The target is a putative ATP-dependent zinc protease domain-containing protein from Alphaproteobacteria.

Target sequence: MTQKTKLKLPKPELSVIGWMEMVGLPEIGLNSIKAKIDTGARTSALHALNIEPFDQDGETWVRFQAQLSDDAPTQWVETPLHDQRLIKNTSGIPEERYVIRTHIALGSQSWPIAVSLTDRRNMRFPMIVGRSALKKRNIAVHTRRAYLTTAKPNNT

Starting binder sequence: QFDPLELYFQVLQALEAAAGLDEDDYEDVVDRQIRRVERMIFRIKRYMRENPGENAEELQRQLSFLYSIVMFLFALE

A model of the two together, with the target as the first chain:
Amino acid sequence: MTQKTKLKLPKPELSVIGWMEMVGLPEIGLNSIKAKIDTGARTSALHALNIEPFDQDGETWVRFQAQLSDDAPTQWVETPLHDQRLIKNTSGIPEERYVIRTHIALGSQSWPIAVSLTDRRNMRFPMIVGRSALKKRNIAVHTRRAYLTTAKPNNT
Amino acid sequence: QFDPLELYFQVLQALEAAAGLDEDDYEDVVDRQIRRVERMIFRIKRYMRENPGENAEELQRQLSFLYSIVMFLFALE
């Protein structure tokens, strides 16, 4: 890339995050999500129920219900559909998933990521952050420490 | 109209050409090949929806083969 020499582009300093952090997807109204940082997964995933594509103004959108903990109410989200992909499920089998593109907020940083939508009921984390979201951000994951960059929620 | 065997050979050529890359760049090549294969899968599925019953046995065979390629590529991750 024949880059602009703007000083706003950060020099690559290694940032270390915990294996678990609180993240946000503020553009879709999800501001505090317990996320596992999972470099074994290529694509990030968000727990979603009742996932439906629909057409609006010549574009394909997706609607779904997000639920960020067992005690939280569900909330409807509508956002443009970015893609459909084949994602390896926990059994190693290709599964078709709808994918959205939205900004993640993690600590003081925010950047666009692709997030697949799938039913993660019965899993400990409503979201996983996959390695493709991290590759261009010069981020390392501490496998033994949680909450290195974000505050632990509710004294739990 | 669809040639999954040609696609498979192109995938293999891309993987072979990438053999000298470091692990990070190789993984990006693998991901791009997964995306290539999934695009043909979705094109075939769309064609089957728009042309019900047309060439159905052959198209299912092509889909099965393409899914096998995806499984192969997943194993490289």

All structures and effects on binding described here are computed predictions, not laboratory measurements.

## Design 1

The binder takes lysine in place of Glu38, which lies against target Arg85 and Leu86, and leucine in place of Tyr67, which meets target Leu86 and Pro94. It ranks far worse than the start, with no reliable bound arrangement. Lysine may repel Arg85, and leucine may cover less of the nonpolar surface.

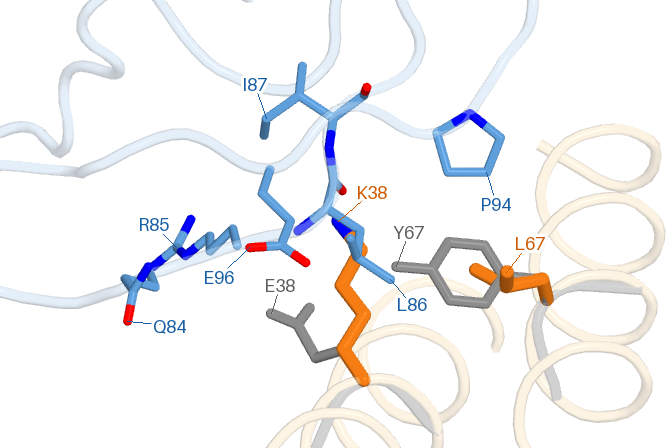
Lys38 and Leu67 overlaid on the earlier pose near target Arg85, Leu86 and Pro94, with old side chains gray, new ones orange and target residues blue. Throughout, dashed lines are the polar contacts of just the one model drawn; a bond that most other predictions lack is treated as absent in the text.

## Design 2

This binder has phenylalanine in place of Glu6, arginine in place of Phe42 and serine in place of Met71. Glu6 has no steady partner, Phe42 rests on target Gln84, Arg85, Leu86 and Glu96, and Met71 touches target Pro94. The modelled interaction gets weaker. Ser71 still reaches Pro94, but the new arginine only hydrogen-bonds to the Gln84 backbone, so lost aromatic packing is a plausible cause.

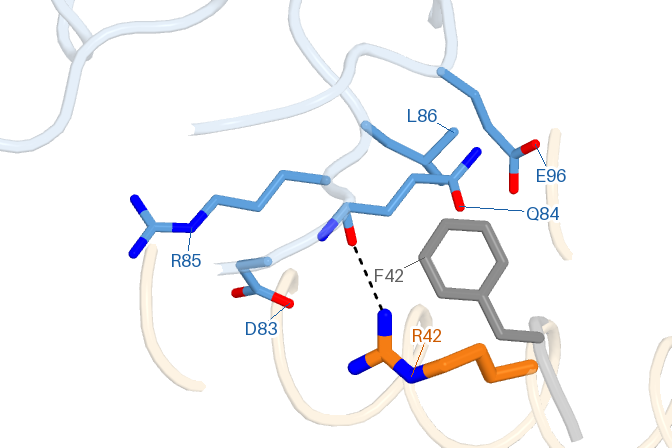
Arginine in place of Phe42, beside target Gln84, Arg85, Leu86 and Glu96.

## Design 3

The edits are asparagine in place of Glu27, valine in place of Lys45 and leucine in place of Phe74. On the target, Glu27 pairs with Arg42 and Arg131, Lys45 pairs with Glu96, and Phe74 covers Ile87, Lys88 and Pro94. Predicted binding diminishes sharply, and the binder's placement becomes uncertain. Removing two complementary charges and a ring together leaves the cause unresolved.

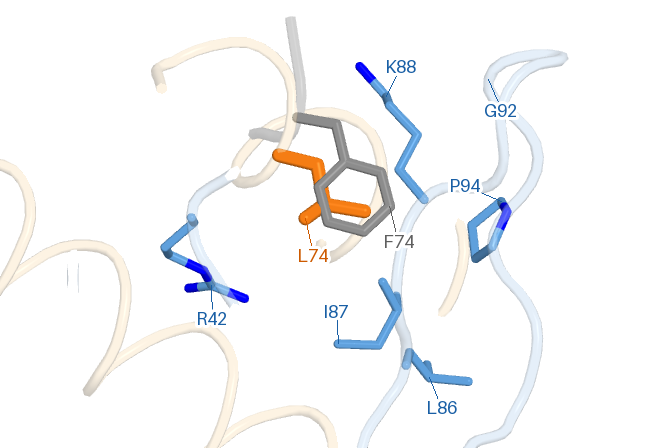
Leucine in place of Phe74, near target Ile87, Lys88 and Pro94.

## Design 4

Glutamate in place of Asp28, the partner of target Lys135, accompanies lysine in place of Glu38, beside target Arg85 and Leu86. The design ranks far worse and cannot be docked with confidence. Since position 28 keeps its charge, suspicion falls on Lys38, as in design 1.

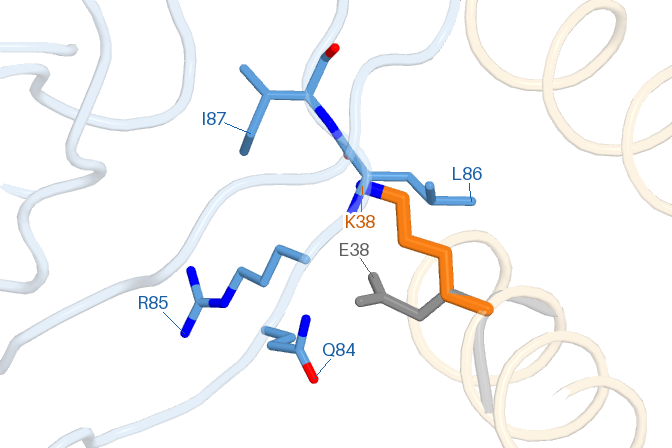
Lys38 overlaid on the earlier pose near target Arg85 and Leu86.

## Design 5

Serine in place of Asp28 removes the acid facing target Lys135, while leucine in place of Phe74 removes the ring over target Ile87, Lys88 and Pro94. The modelled interaction gets much weaker, with no dependable pose. Either loss could be responsible.

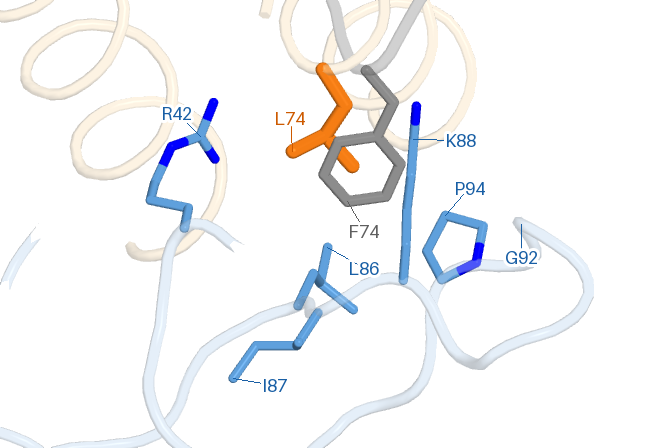
Leucine in place of Phe74, with target Ile87, Lys88 and Pro94.

## Design 6

The binder carries leucine in place of Gln33, which has no steady contact, arginine in place of Phe42, which lies on target Gln84 to Leu86 and Glu96, and arginine in place of Lys45, which pairs with Glu96. The combination is predicted to diminish binding greatly, and no convincing complex emerges. Position 45 stays positive, so the missing ring again seems the likelier problem.

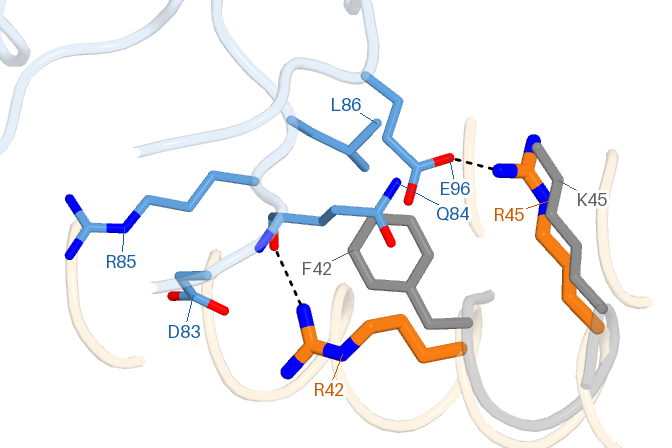
Arginines in place of Phe42 and Lys45, near target Arg85 and Glu96.

## Design 7

Here the edits are leucine in place of Glu38, isoleucine in place of Met71 and aspartate in place of Glu77. The old residues meet target Arg85 and Leu86, Pro94, and Arg42, respectively. The design ranks far worse, and its position on the target is unclear. Branched side chains may fit poorly at 38 or 71, though no edit is isolated.

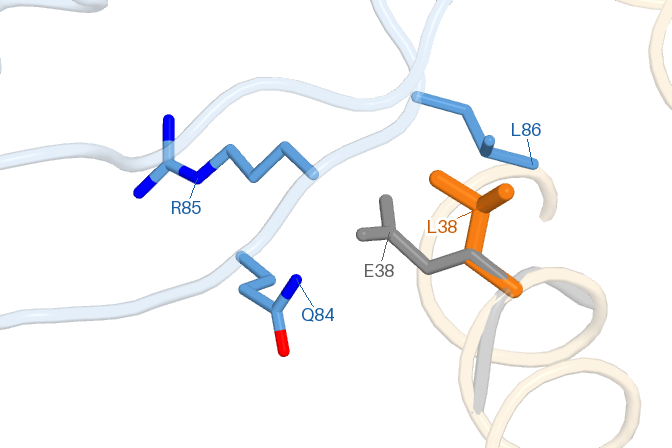
Leu38 overlaid on the earlier pose near target Gln84, Arg85 and Leu86.

## Design 8

The only edit is aspartate in place of Glu27, a second-helix residue that forms salt bridges with target Arg42 and Arg131 and a backbone hydrogen bond with Arg42. It is predicted to boost binding, and this becomes the best design so far. Asp27 retains those bonds and adds a salt bridge to target Lys135. The shorter acid probably sits better among these basic residues.

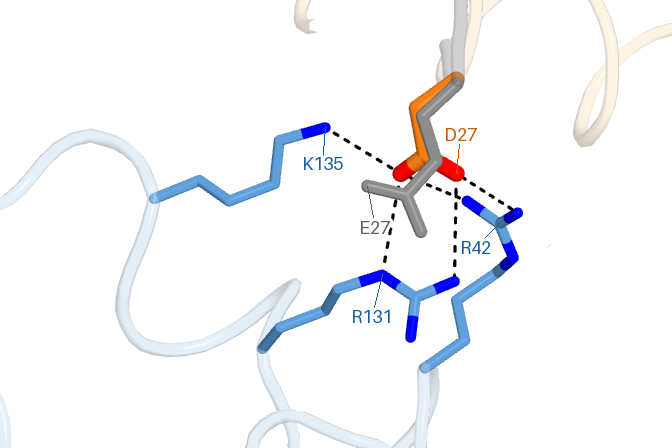
Aspartate in place of Glu27, with target Arg42, Arg131 and Lys135.

## Design 9

With Asp27 carried forward, the binder receives serine in place of Met71, which contacts target Ile93 and Pro94, and isoleucine in place of Glu77, which pairs with target Arg42. The modelled interaction gets far weaker, without a trustworthy pose. Design 2 still docks with Ser71, suggesting that a nonpolar residue beside Arg42 adds to the damage.

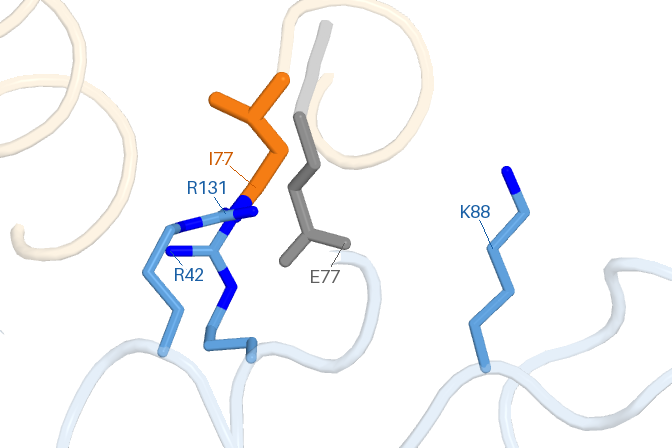
Isoleucine in place of Glu77, near target Arg42, Lys88 and Arg131.

## Design 10

This design has alanine in place of Val30, arginine in place of Phe74 and leucine in place of Glu77. Val30 grazes target Arg42, Glu77 pairs with it, and Phe74 lies over target Ile87, Lys88 and Pro94. It ranks far worse, and the model finds no settled way to bind. Adding a positive charge and removing a negative one probably suits this basic surface poorly.

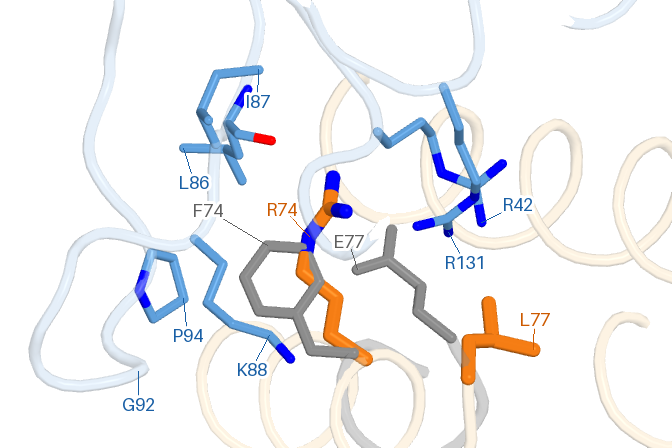
Arg74 and Leu77 overlaid on the earlier pose near target Arg42, Lys88 and Pro94.

## Design 11

The edits are tyrosine in place of Phe42, tyrosine in place of Lys45 and aspartate in place of Glu77. Phe42 covers target Gln84 to Leu86 and Glu96, while Lys45 and Glu77 pair with target Glu96 and Arg42, respectively. Predicted binding diminishes. Tyr42 touches Gln84 and hydrogen-bonds to Glu96 but leaves Arg85 and Leu86, and Tyr45 finds no steady partner. These losses apparently outweigh Asp77 reaching both target Arg42 and Arg131.

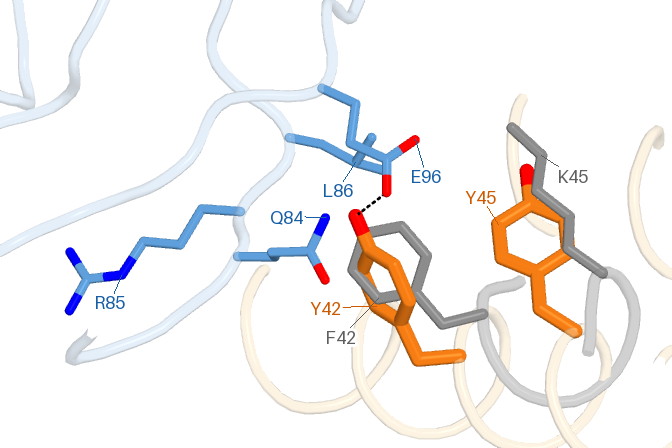
Tyrosines in place of Phe42 and Lys45, near target Gln84, Leu86 and Glu96.

## Design 12

Glycine in place of Asp31, which pairs with target Arg42, comes with tryptophan in place of Phe74, which covers target Ile87, Lys88 and Pro94. The design ranks far worse. Trp74 additionally reaches target Leu86, but Gly31 only brushes Arg42, and binder Val70 leaves Pro94. The lost salt bridge, a helix loosened by glycine or crowding by the larger ring could each contribute.

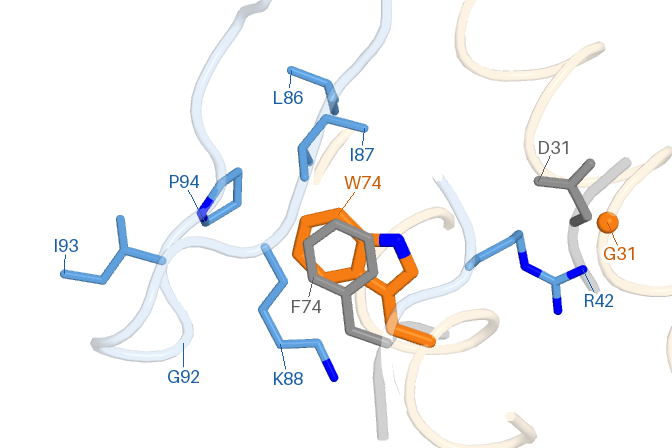
Trp74 and Gly31, with target Arg42, Leu86, Lys88 and Pro94.

## Design 13

The binder takes tryptophan in place of Tyr67, a third-helix residue resting on target Pro94. The modelled interaction gets much weaker. Trp67 touches both Pro94 and target Leu86, so the contacts do not explain the decline.

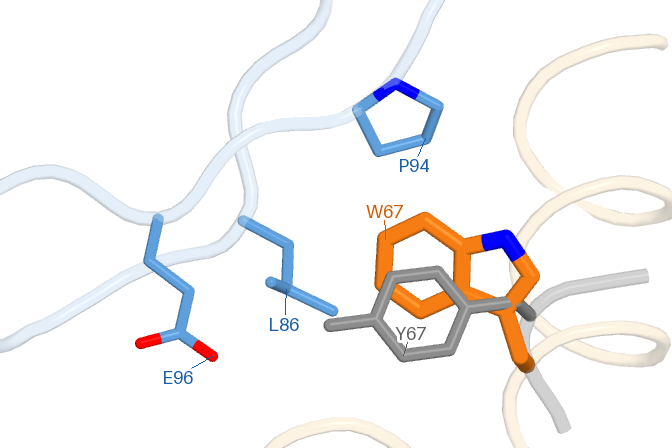
Tryptophan in place of Tyr67, with target Leu86, Pro94 and Glu96.

## Design 14

Proline in place of Glu23, which has no steady contact, is combined with alanine in place of Glu38. Glu38 lies against target Arg85 and Leu86 and hydrogen-bonds to the Leu86 backbone, but is also near the like-charged target Asp83. The design ranks better and becomes the best so far. Ala38 touches only Leu86; binder Asp24 gains a salt bridge to target Lys135, while binder Arg35 loses one to Asp83. Alanine may relieve repulsion in a tight space, and proline may steady the start of the second helix.

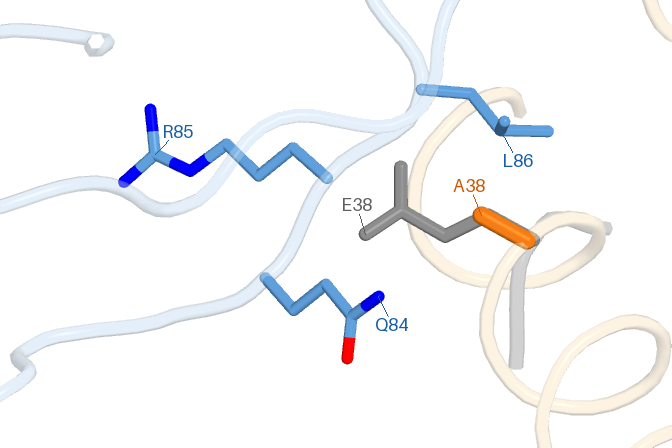
Alanine in place of Glu38, near target Gln84, Arg85 and Leu86.

## Design 15

On a binder now carrying Pro23, Asp27 and Ala38, the edit is alanine in place of Ser64, a third-helix residue without a steady target contact. The ranking is essentially unchanged, and the edit is not kept. Ala64 also stays clear of the target.

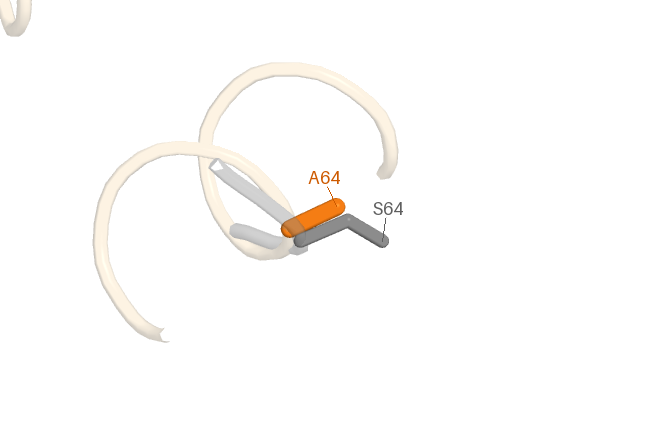
Alanine in place of Ser64, with no target residue close enough to draw.

## Design 16

The binder has phenylalanine in place of Asp31, the partner of target Arg42, and leucine in place of Ala38, which touches target Leu86. The pair is predicted to diminish binding steeply, leaving the docking in doubt. Phenylalanine cannot form the salt bridge, and leucine may be too bulky at 38, consistent with design 7.

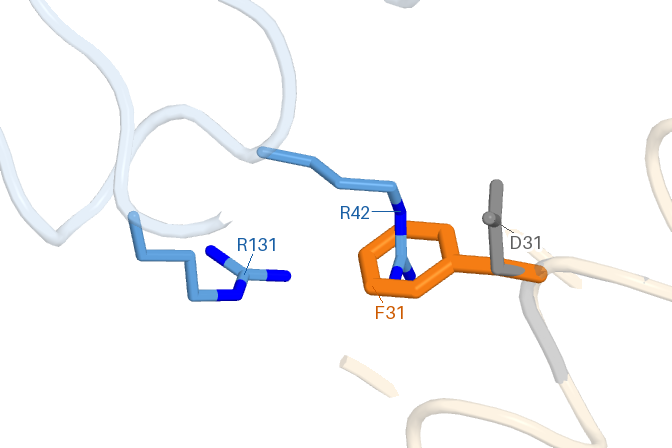
Phe31 overlaid on the earlier pose near target Arg42 and Arg131.

## Design 17

Arginine in place of Phe9 and serine in place of Ala75 alter two binder positions with no steady target partner. Predicted binding stays about level, and neither edit is kept. Neither new residue engages the target, and losing the salt bridge from binder Asp24 to target Lys135 appears to cost little.

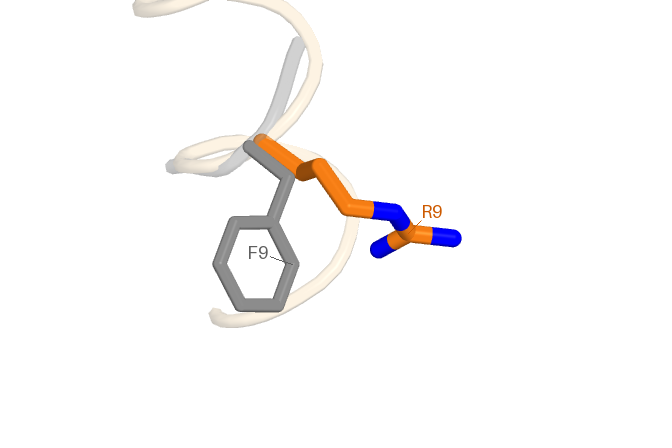
Arginine in place of Phe9, with no target residue close enough to draw.

## Design 18

The sole edit is tyrosine in place of Phe42, whose ring lies on target Gln84, Arg85, Leu86 and Glu96. The design ranks far worse. Tyr42 still touches Gln84 and Glu96 and hydrogen-bonds to the Arg85 backbone, but no longer packs against Arg85 or Leu86. As in design 11, the hydroxyl seems to pull the ring from its seat.

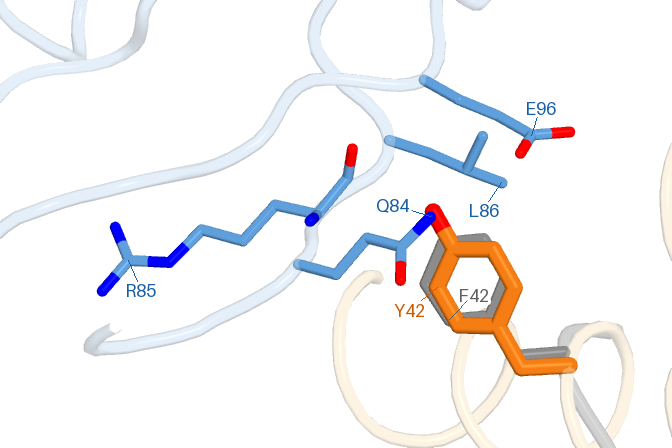
Tyrosine in place of Phe42, with target Gln84, Arg85, Leu86 and Glu96.

## Design 19

The edits are leucine in place of Arg32, glycine in place of Ser68 and glutamine in place of Glu77. The first two old residues lack steady contacts, while Glu77 pairs with target Arg42 and Lys88. The modelled interaction gets stronger, and all three edits are kept. Gln77 merely grazes Arg42, which gains a salt bridge from binder Asp28 and loses its backbone hydrogen bond with binder Asp27. The new pairing may compensate, but no single edit can be credited.

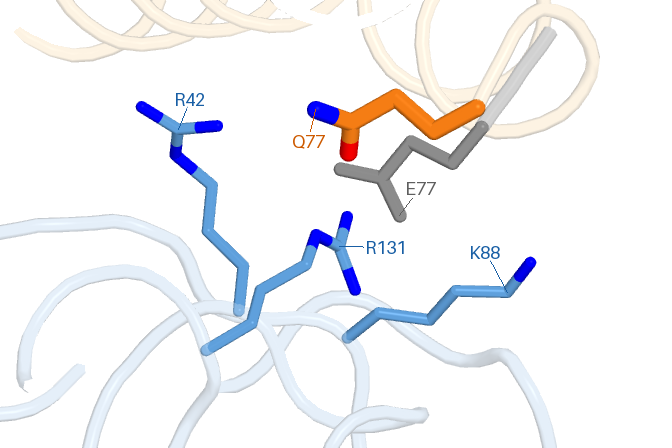
Glutamine in place of Glu77, near target Arg42, Lys88 and Arg131.

## The resulting binder

Design 19 is the best overall. It carries Pro23, Asp27, Leu32, Ala38, Gly68 and Gln77, ranks far better than the start and has a confidently predicted interface.

Final sequence: QFDPLELYFQVLQALEAAAGLDPDDYDDVVDLQIRRVARMIFRIKRYMRENPGENAEELQRQLSFLYGIVMFLFALQ

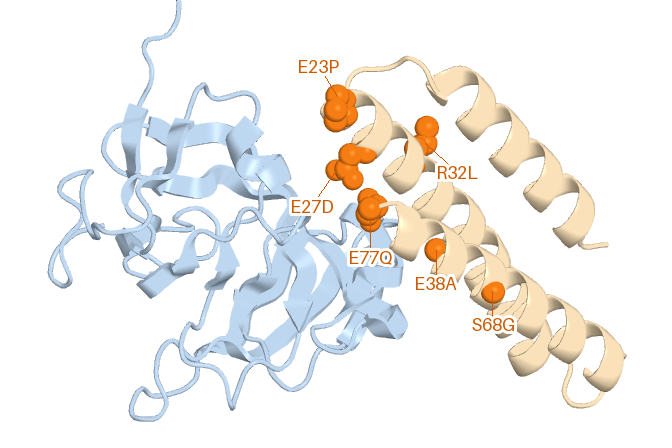
The final complex, with the target pale blue, the binder pale orange and side chains that differ from the start as orange spheres.

## What the predictions favor

The predictions favor acids on the binder's second helix, with Asp24, Asp27, Asp28 and Asp31 facing target Arg42, Arg131 and Lys135. At 27, aspartate outranks glutamate. Further along, binder Lys45 complements target Glu96.

Along the target's strands, they favor closely fitted, largely nonpolar side chains. Binder Ala38 and Phe42 meet Leu86, while Tyr67, Val70, Met71 and Phe74 gather around Pro94. Tyrosine at 42 and tryptophan at 67 are each enough to diminish predicted binding greatly.

Evidence from combined edits is less certain, but it argues against lysine or leucine at 38, arginine at 42, removing the acid at 31 and replacing Phe74. Binder position 77 need not be charged: glutamine is accepted, whereas isoleucine and leucine appear only in designs that rank far worse.